A binder for this site on the putative catalytic core domain protein of an Actinomycetes NTP pyrophosphohydrolase, MazG, had to satisfy several kinds of chemistry at once: a greasy patch of methionine and leucine, a helical stretch rich in glutamate and glutamine, and flanking loops offering backbone groups at one end and positive charges at the other.

Target sequence: MTDDSTWETVERLKQWLDDNDGLALEMAPVMRLLKLQEEIGEAAQATMGALGANPRKGKSHTWEDAEAEVCDVILSGMVLLATLTPHAAKRFEERLGIIAERSLVANP

Starting minibinder, 93 residues: SKKKEKRKRSLKKMVKLVEKNFKRFKEIIADLKDMLEASSSKKKRKSLKKLIKNNKAQKKILVLESIKYYLYVMGDDYDKDELKKLYDMKKQL

Modelled complex:
């Protein structure tokens, strides 16, 4: 389901990070998990801001802002998975299949 | 050694990222509290209180697990200033 060129680009980005971030490779999983957590927080703020959920702040963000932050969450998650395994695309498709069977077939 | 120096640089960057995440949690919790203050719906207030509680718990986990990991990696080689930053965040829990 996920485009192979997408995962190829993610693998190249992960390799670029390995080559350029100056981090000890054994710490890359922790660092990329913390980056993902930061992106989740940004997505939460942008979405609440687009809804105007905090009346003191009003509509502080656009839905385009929220979409961009969600894309960053997805990318950060994909980079983390690529950090954990050389088979990220395969592992993702396997996991997607399990969830789809559980939700879409067994519990429609 | 070069591996030891690279490890120290990595942990310095980790502490900075933990600080960014900690600040973000505080901002999100503050936003949720503003929403709670403005809400008169009993159902919405219950949901907001749960979200605040869960975000506070995640903030606590972030700080405590970061301290554990920092000390695990650095042992006796810890940097006083970096450890102080982590413990200052712990005091705010």
């Amino acid at each position: 389901m996920t485009d192979d060129s997408t995962w190829e680009t993610v693998e190249r980005l992960k390799q670029w990070l390995d080559d350029n971030d100056g981090l000890a490779l054994e710490m890359a999983p922790v660092m990329r998990l913390l980056k993902l957590q930061e992106e989740i927080g940004e997505a939460a703020q942008a979405t609440m801001g687009a809804l105007g959920a905090n009346p003191r702040k009003g509509k502080s963000h656009t839905w385009e802002d929220a979409e961009a932050e969600v894309c960053d969450v997805i990318l950060s998650g994909m980079v983390l998975l690529a950090t954990l395994t050389p088979h990220a695309a395969k592992r993702f498709e396997e996991r997607l299949g399990i969830i789809a069977e559980r939700s879409l077939v067994a519990n429609p | 050694s070069k591996k030891k120096e690279k490890r120290k640089r990595s942990l310095k960057k980790m502490v900075k990222l933990v600080e960014k995440n900690f600040k973000r949690f505080k901002e999100i919790i503050a936003d949720l509290k503003d929403m709670l203050e403005a809400s008169s719906s009993k159902k919405k207030r219950k949901s907001l209180k749960k979200l605040i509680k869960n975000n506070k718990a995640q903030k606590k986990i972030l700080v405590l697990e970061s301290i554990k990991y920092y000390l695990y990696v650095m042992g006796d080689d810890y940097d006083k200033d970096e450890l102080k930053k982590l413990y200052d965040m712990k005091k705010q829990l």

The binder's first helix made nearly all the contacts. Each trial mutated the best design so far, which I call the template. All structures and outcomes here were computed rather than measured, so real binding may differ.

In trial 1, the leucine 62 to isoleucine variant paralleled the template in predicted binding. On the binder's second helix, Leu62 had only grazed target Leu34 and Gln37. Isoleucine settled against Leu34, and binder Arg24 gained a salt bridge to target Glu38, but with no net benefit the leucine stayed.

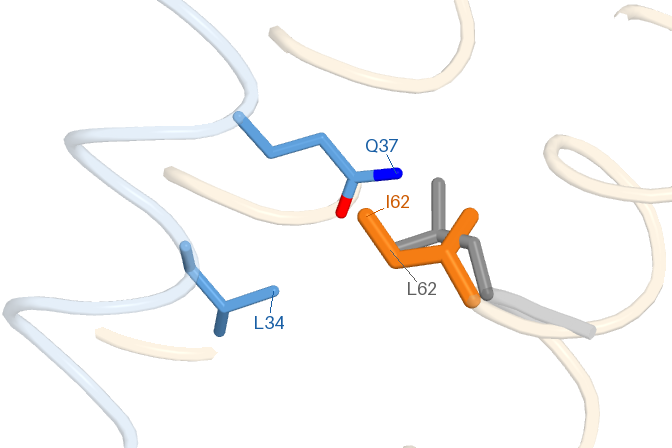
Leucine 62 to isoleucine, with the old side chain in gray, the new one in orange, and target Leu34 and Gln37 in blue. Throughout, dashed lines are the polar contacts of just the one model drawn; the text counts only contacts that most of the models share.

Trial 2, lysine 13 to alanine, seemed binding-neutral in the model and was not kept. This first-helix lysine had hydrogen-bonded to the backbone of target Asp21 and rested on Leu23. Alanine gave up that hold, while binder Arg9 found the backbone of target Gly22, perhaps compensating.

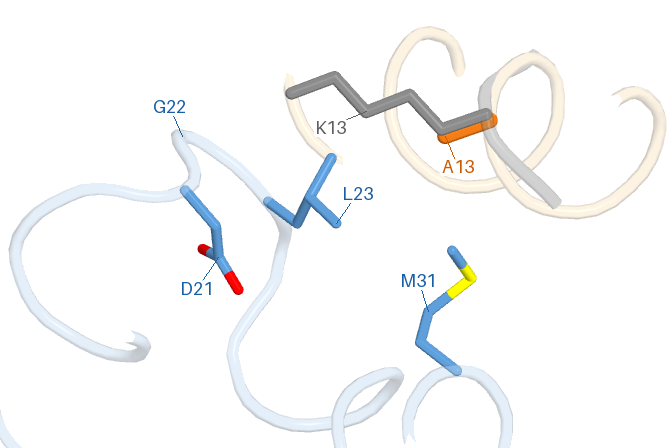
Lysine 13 to alanine beside target Asp21, Gly22, Leu23 and Met31.

In trial 3, lysine 13 to aspartate left expected binding on par with the template. The same lysine contacts were lost, this time with no replacement. Lys13 stayed, though tolerance of a reversed charge suggested that it contributed little.

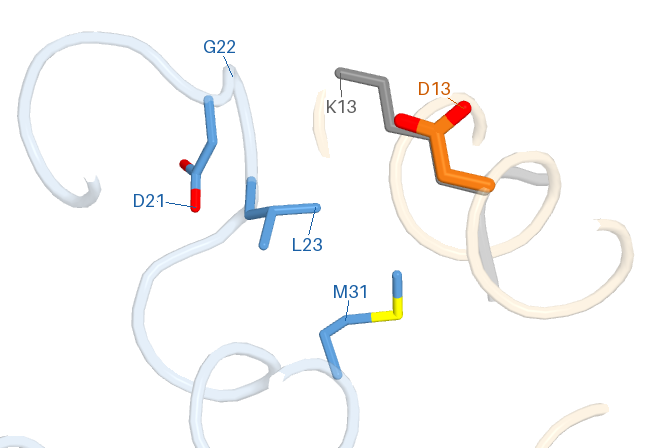
Lysine 13 to aspartate beside target Asp21, Gly22, Leu23 and Met31.

The serine 10 to valine variant of trial 4 was predicted to underperform the template and was dropped. Valine lay against target Leu23, Met27 and Met31 but could not make serine's hydrogen bond to the Ala24 backbone. Binder Lys6 also lost contact with that alanine. The extra greasy surface apparently did not repay the missing hydroxyl.

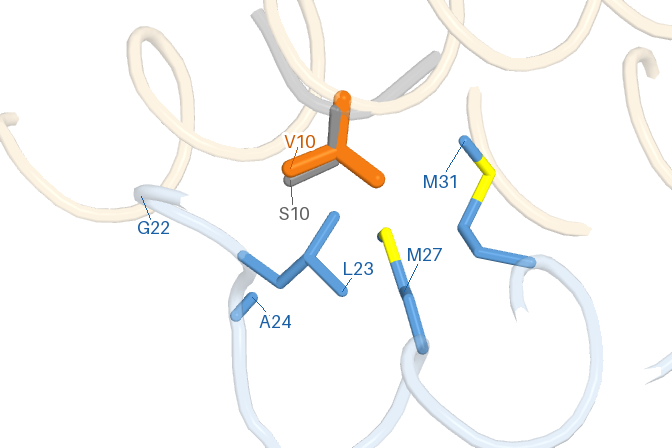
Serine 10 to valine with target Leu23, Ala24, Met27 and Met31.

Trial 5, leucine 17 to glutamine, looked neutral for computed binding, so the template stood. Glutamine kept leucine's contact with target Leu34 and traded Met31 for a hydrogen bond to Glu38. One turn along, binder Asn21 switched from packing against target Gln37 to hydrogen-bonding with it, and lost its bond to the Glu38 backbone. These exchanges may have cancelled out.

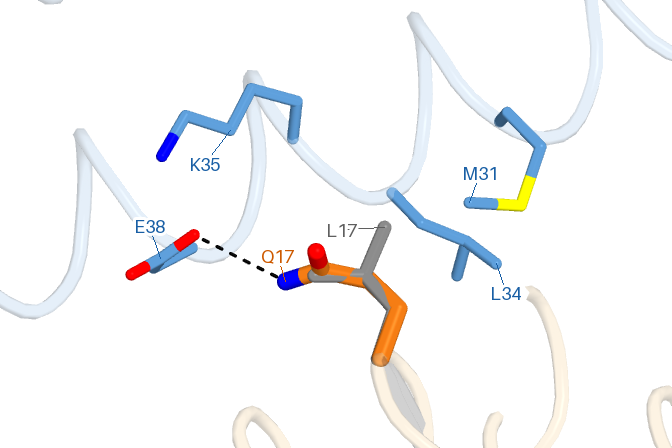
Leucine 17 to glutamine with target Met31, Leu34, Lys35 and Glu38.

In trial 6, aspartate 31 to tryptophan made predicted binding far inferior and was discarded. Asp31, late in the first helix, had formed a salt bridge with target Lys57. The variant could not be placed reliably on the target, so lost charge pairing and excess bulk were only plausible explanations.

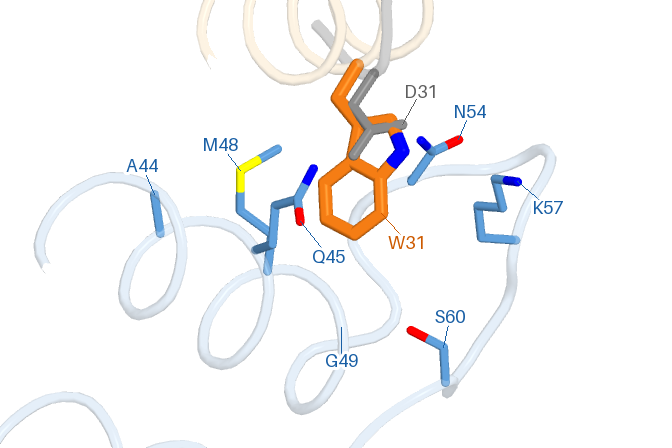
Aspartate 31 to tryptophan with target Met48, Asn54 and Lys57.

Trial 7 combined arginine 7 to lysine with arginine 24 to asparagine, and modelled binding matched the template's. Binder position 7 lost its salt bridge to target Glu26. Position 24 gave up packing on target Gly41 and Gln45, a hydrogen bond to Gln45 and a salt bridge to Glu42. The contacts did not explain why this cost so little, and neither mutation was kept.

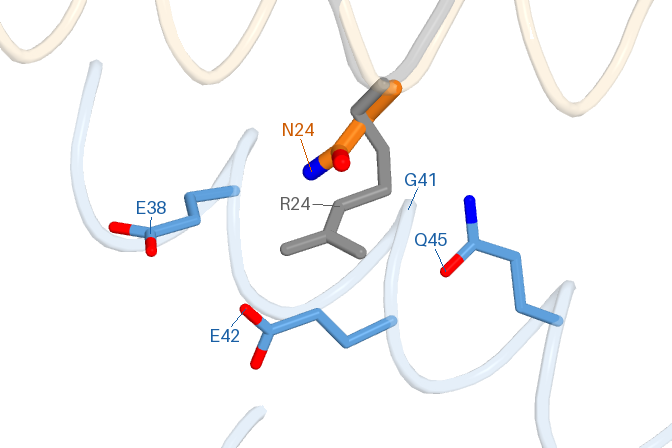
Arginine 24 to asparagine with target Glu38, Gly41, Glu42 and Gln45.

Trial 8, arginine 24 to isoleucine, seemed to help predicted binding, and the variant became the template. Of arginine's contacts, isoleucine retained only target Gly41, while binder Lys20 took over the salt bridge to target Glu42. Glycine leaves a shallow hollow on a helix, which a compact nonpolar side chain may cover better than a long, flexible, charged one.

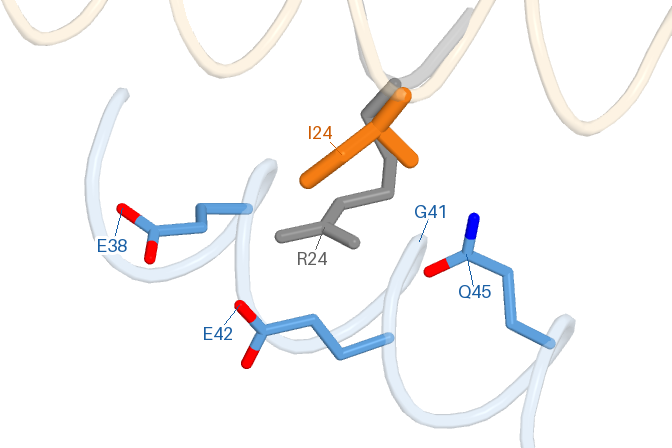
Arginine 24 to isoleucine with target Glu38, Gly41, Glu42 and Gln45.

In trial 9, leucine 11 to isoleucine plus aspartate 31 to proline left expected binding far below the template's, and both were dropped. Binder Leu11 had touched target Met27, and binder Asp31 had engaged target Asn54 and Lys57. No trustworthy arrangement emerged for the variant. Proline removes the charge and disrupts helices, making it my suspect, but neither mutation was tested alone.

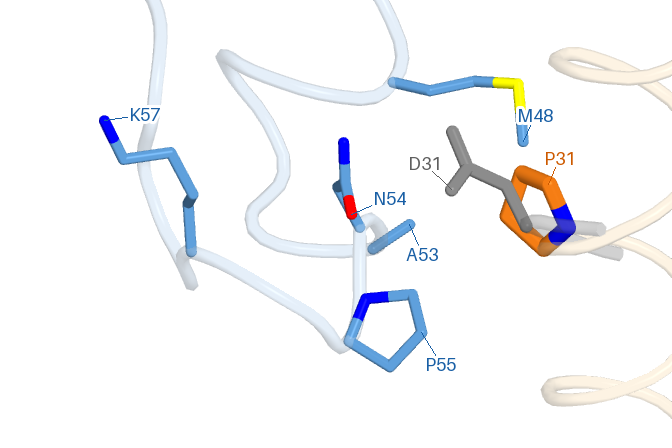
Aspartate 31 to proline with target Met48, Asn54 and Lys57.

Trial 10's isoleucine 24 to glutamine variant underperformed the template in computed binding. Glutamine still covered target Gly41 and even added packing and a backbone hydrogen bond at Glu38. Stripping water from its amide may have cost more than those contacts returned, and Ile24 stayed.

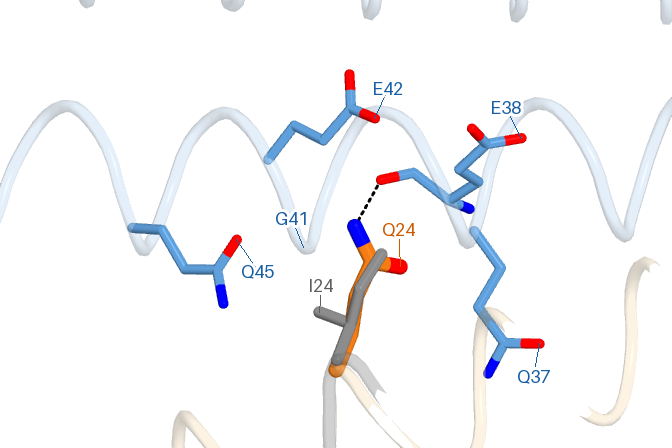
Isoleucine 24 to glutamine with target Glu38, Gly41 and their neighbours.

Trial 11 repeated leucine 17 to glutamine, which now appeared to help modelled binding and was carried forward. As before, glutamine held target Leu34 and exchanged Met31 for a hydrogen bond to Glu38, while binder Asn21 rearranged to bond with target Gln37. This time binder Met14 also reached target Met27, and binder Lys20 lost its bridge to target Glu42. The background differed from trial 5 only by Ile24, so the two positions may have been coupled.

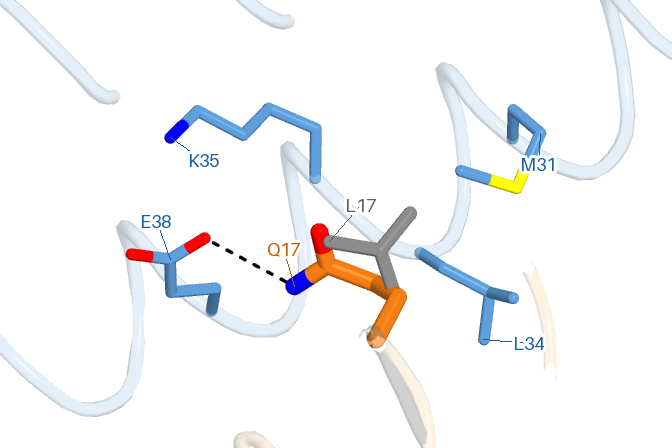
Leucine 17 to glutamine beside target Met31, Leu34, Lys35 and Glu38.

In trial 12, asparagine 21 to threonine made predicted binding far inferior and was rejected. Asparagine had hydrogen-bonded to the target's Leu34 backbone and to Gln37 while leaning on Glu38. Threonine merely packed against Gln37, which binder Phe25 stopped doing. New contacts from binder Val18 and Tyr69 to target Leu34 and Val30, respectively, did not rescue it. The shorter side chain probably could not reach the amide's bonding partners.

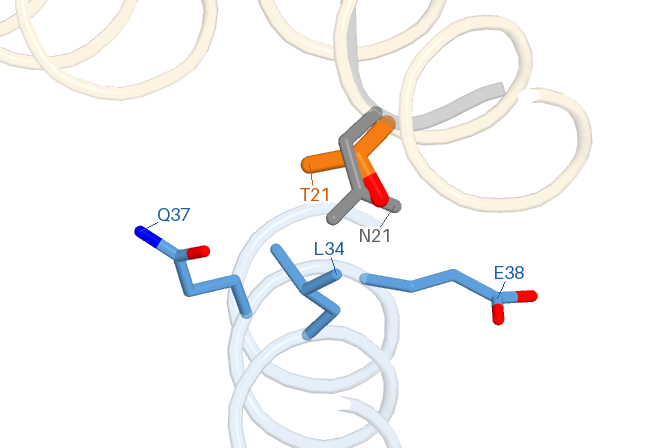
Asparagine 21 to threonine with target Leu34, Gln37 and Glu38.

Trial 13 paired serine 10 to threonine with leucine 51 to alanine, and the variant outperformed the template in predicted binding, so both were adopted. Threonine preserved serine's hydrogen bond to the target's Ala24 backbone and its packing on Leu23 and Met27. Position 51, on the binder's second helix, had no lasting target contact either way. Binder Tyr69 gained target Val30, while binder Met14 lost target Met27. These small shifts did not clearly explain the gain, and neither mutation could be credited alone.

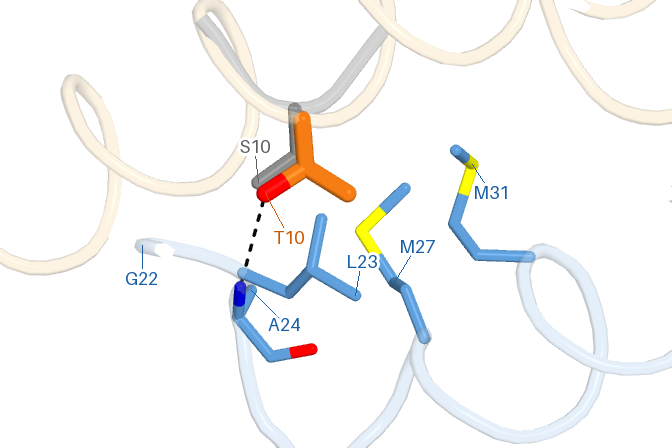
Serine 10 to threonine with target Leu23, Ala24, Met27 and Met31.

Trial 14, phenylalanine 25 to leucine, seemed binding-neutral in the model and was not kept. The ring had rested on target Gln37, which leucine scarcely reached, suggesting that this contact was dispensable.

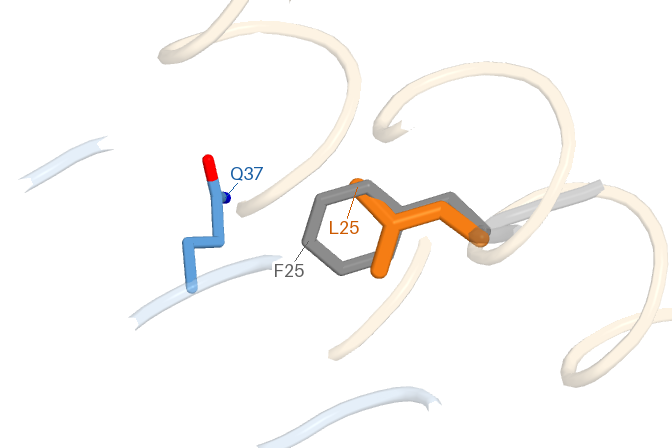
Phenylalanine 25 to leucine beside target Gln37.

In trial 15, asparagine 21 to histidine with glutamate 27 to tyrosine made expected binding far worse, and the template stood. Binder Asn21 had hydrogen-bonded to target Leu34 and Gln37, and binder Glu27 to target Gln45. Larger rings may have disrupted both sites, but with no dependable complex and two simultaneous mutations, the cause remained open.

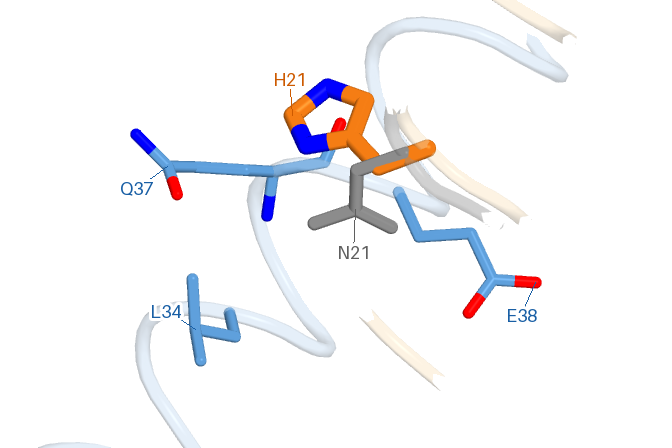
Asparagine 21 to histidine with target Leu34, Gln37 and Glu38.

Trial 16's variant, isoleucine 24 to asparagine plus aspartate 34 to glutamine, fell far short of the template in computed binding and was discarded. Asn24 lost isoleucine's packing on target Glu38 and Gly41. Binder Gln34 still hydrogen-bonded to target Asn54 and touched Arg56, but lacked the charge for aspartate's salt bridge to that arginine. Binder Ile28 also came away from target Gln45 and Met48. Either mutation, or both, could have been responsible.

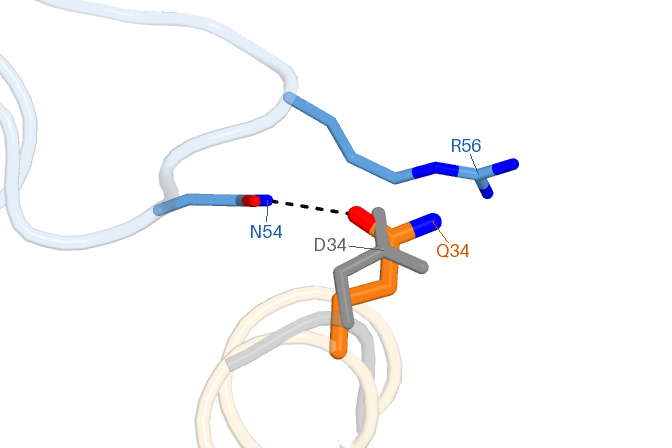
Aspartate 34 to glutamine with target Asn54 and Arg56.

Trial 17, lysine 6 to methionine, looked neutral for predicted binding and was not adopted. Both side chains lay against target Leu23 and Ala24, so the contact probably relied on their nonpolar portions. An added salt bridge from binder Glu37 to target Arg56 brought no evident advantage.

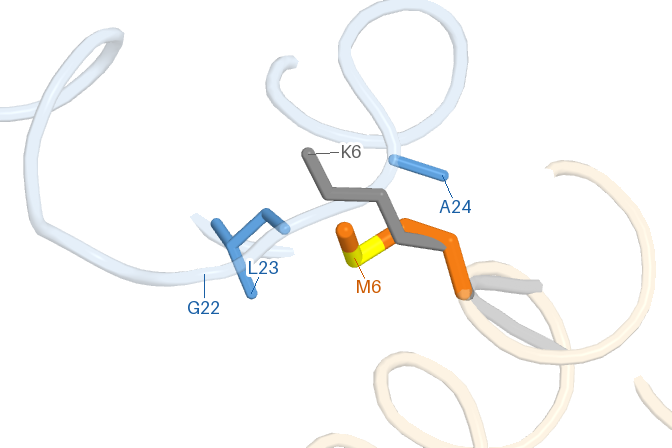
Lysine 6 to methionine with target Gly22, Leu23 and Ala24.

The best design overall came from trial 13 and was predicted to bind far better than the start. It carried serine 10 to threonine, leucine 17 to glutamine, arginine 24 to isoleucine and leucine 51 to alanine.

Final sequence: SKKKEKRKRTLKKMVKQVEKNFKIFKEIIADLKDMLEASSSKKKRKSLKKAIKNNKAQKKILVLESIKYYLYVMGDDYDKDELKKLYDMKKQL

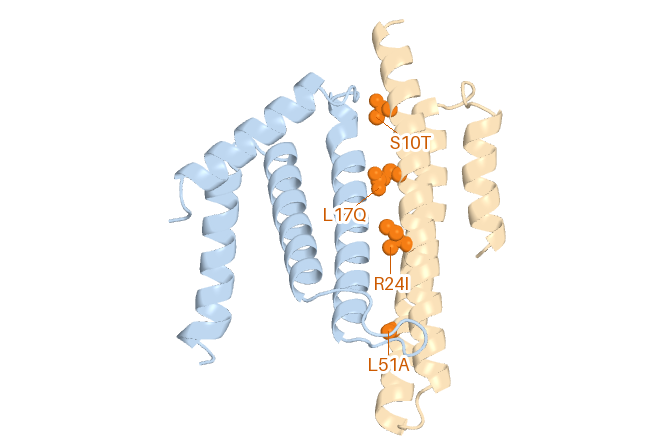
The final complex, with the target in pale blue, the binder in pale orange and side chains that differ from the start as orange spheres.

Against this target, the predictions favored one long helix whose chemistry changed along its length. At binder position 10, they preferred a small hydroxyl side chain able to bond to the target's Ala24 backbone, with binder Leu11 and Met14 covering the nearby methionines. In the middle, they favored nonpolar isoleucine at 24 over target Gly41, asparagine at 21 for target Leu34 and Gln37, and, once Ile24 was present, glutamine at 17 for target Glu38. At the far end, they favored keeping aspartates at 31 and 34 opposite target Lys57 and Arg56, although position 34 was never changed alone.

Binder positions 6, 13, 25 and 62 tolerated the substitutions tried. The changes to avoid, by these predictions, were removing the hydroxyl at 10, replacing the amide at 21, returning a polar side chain to 24, and putting a bulky or helix-breaking residue at 31.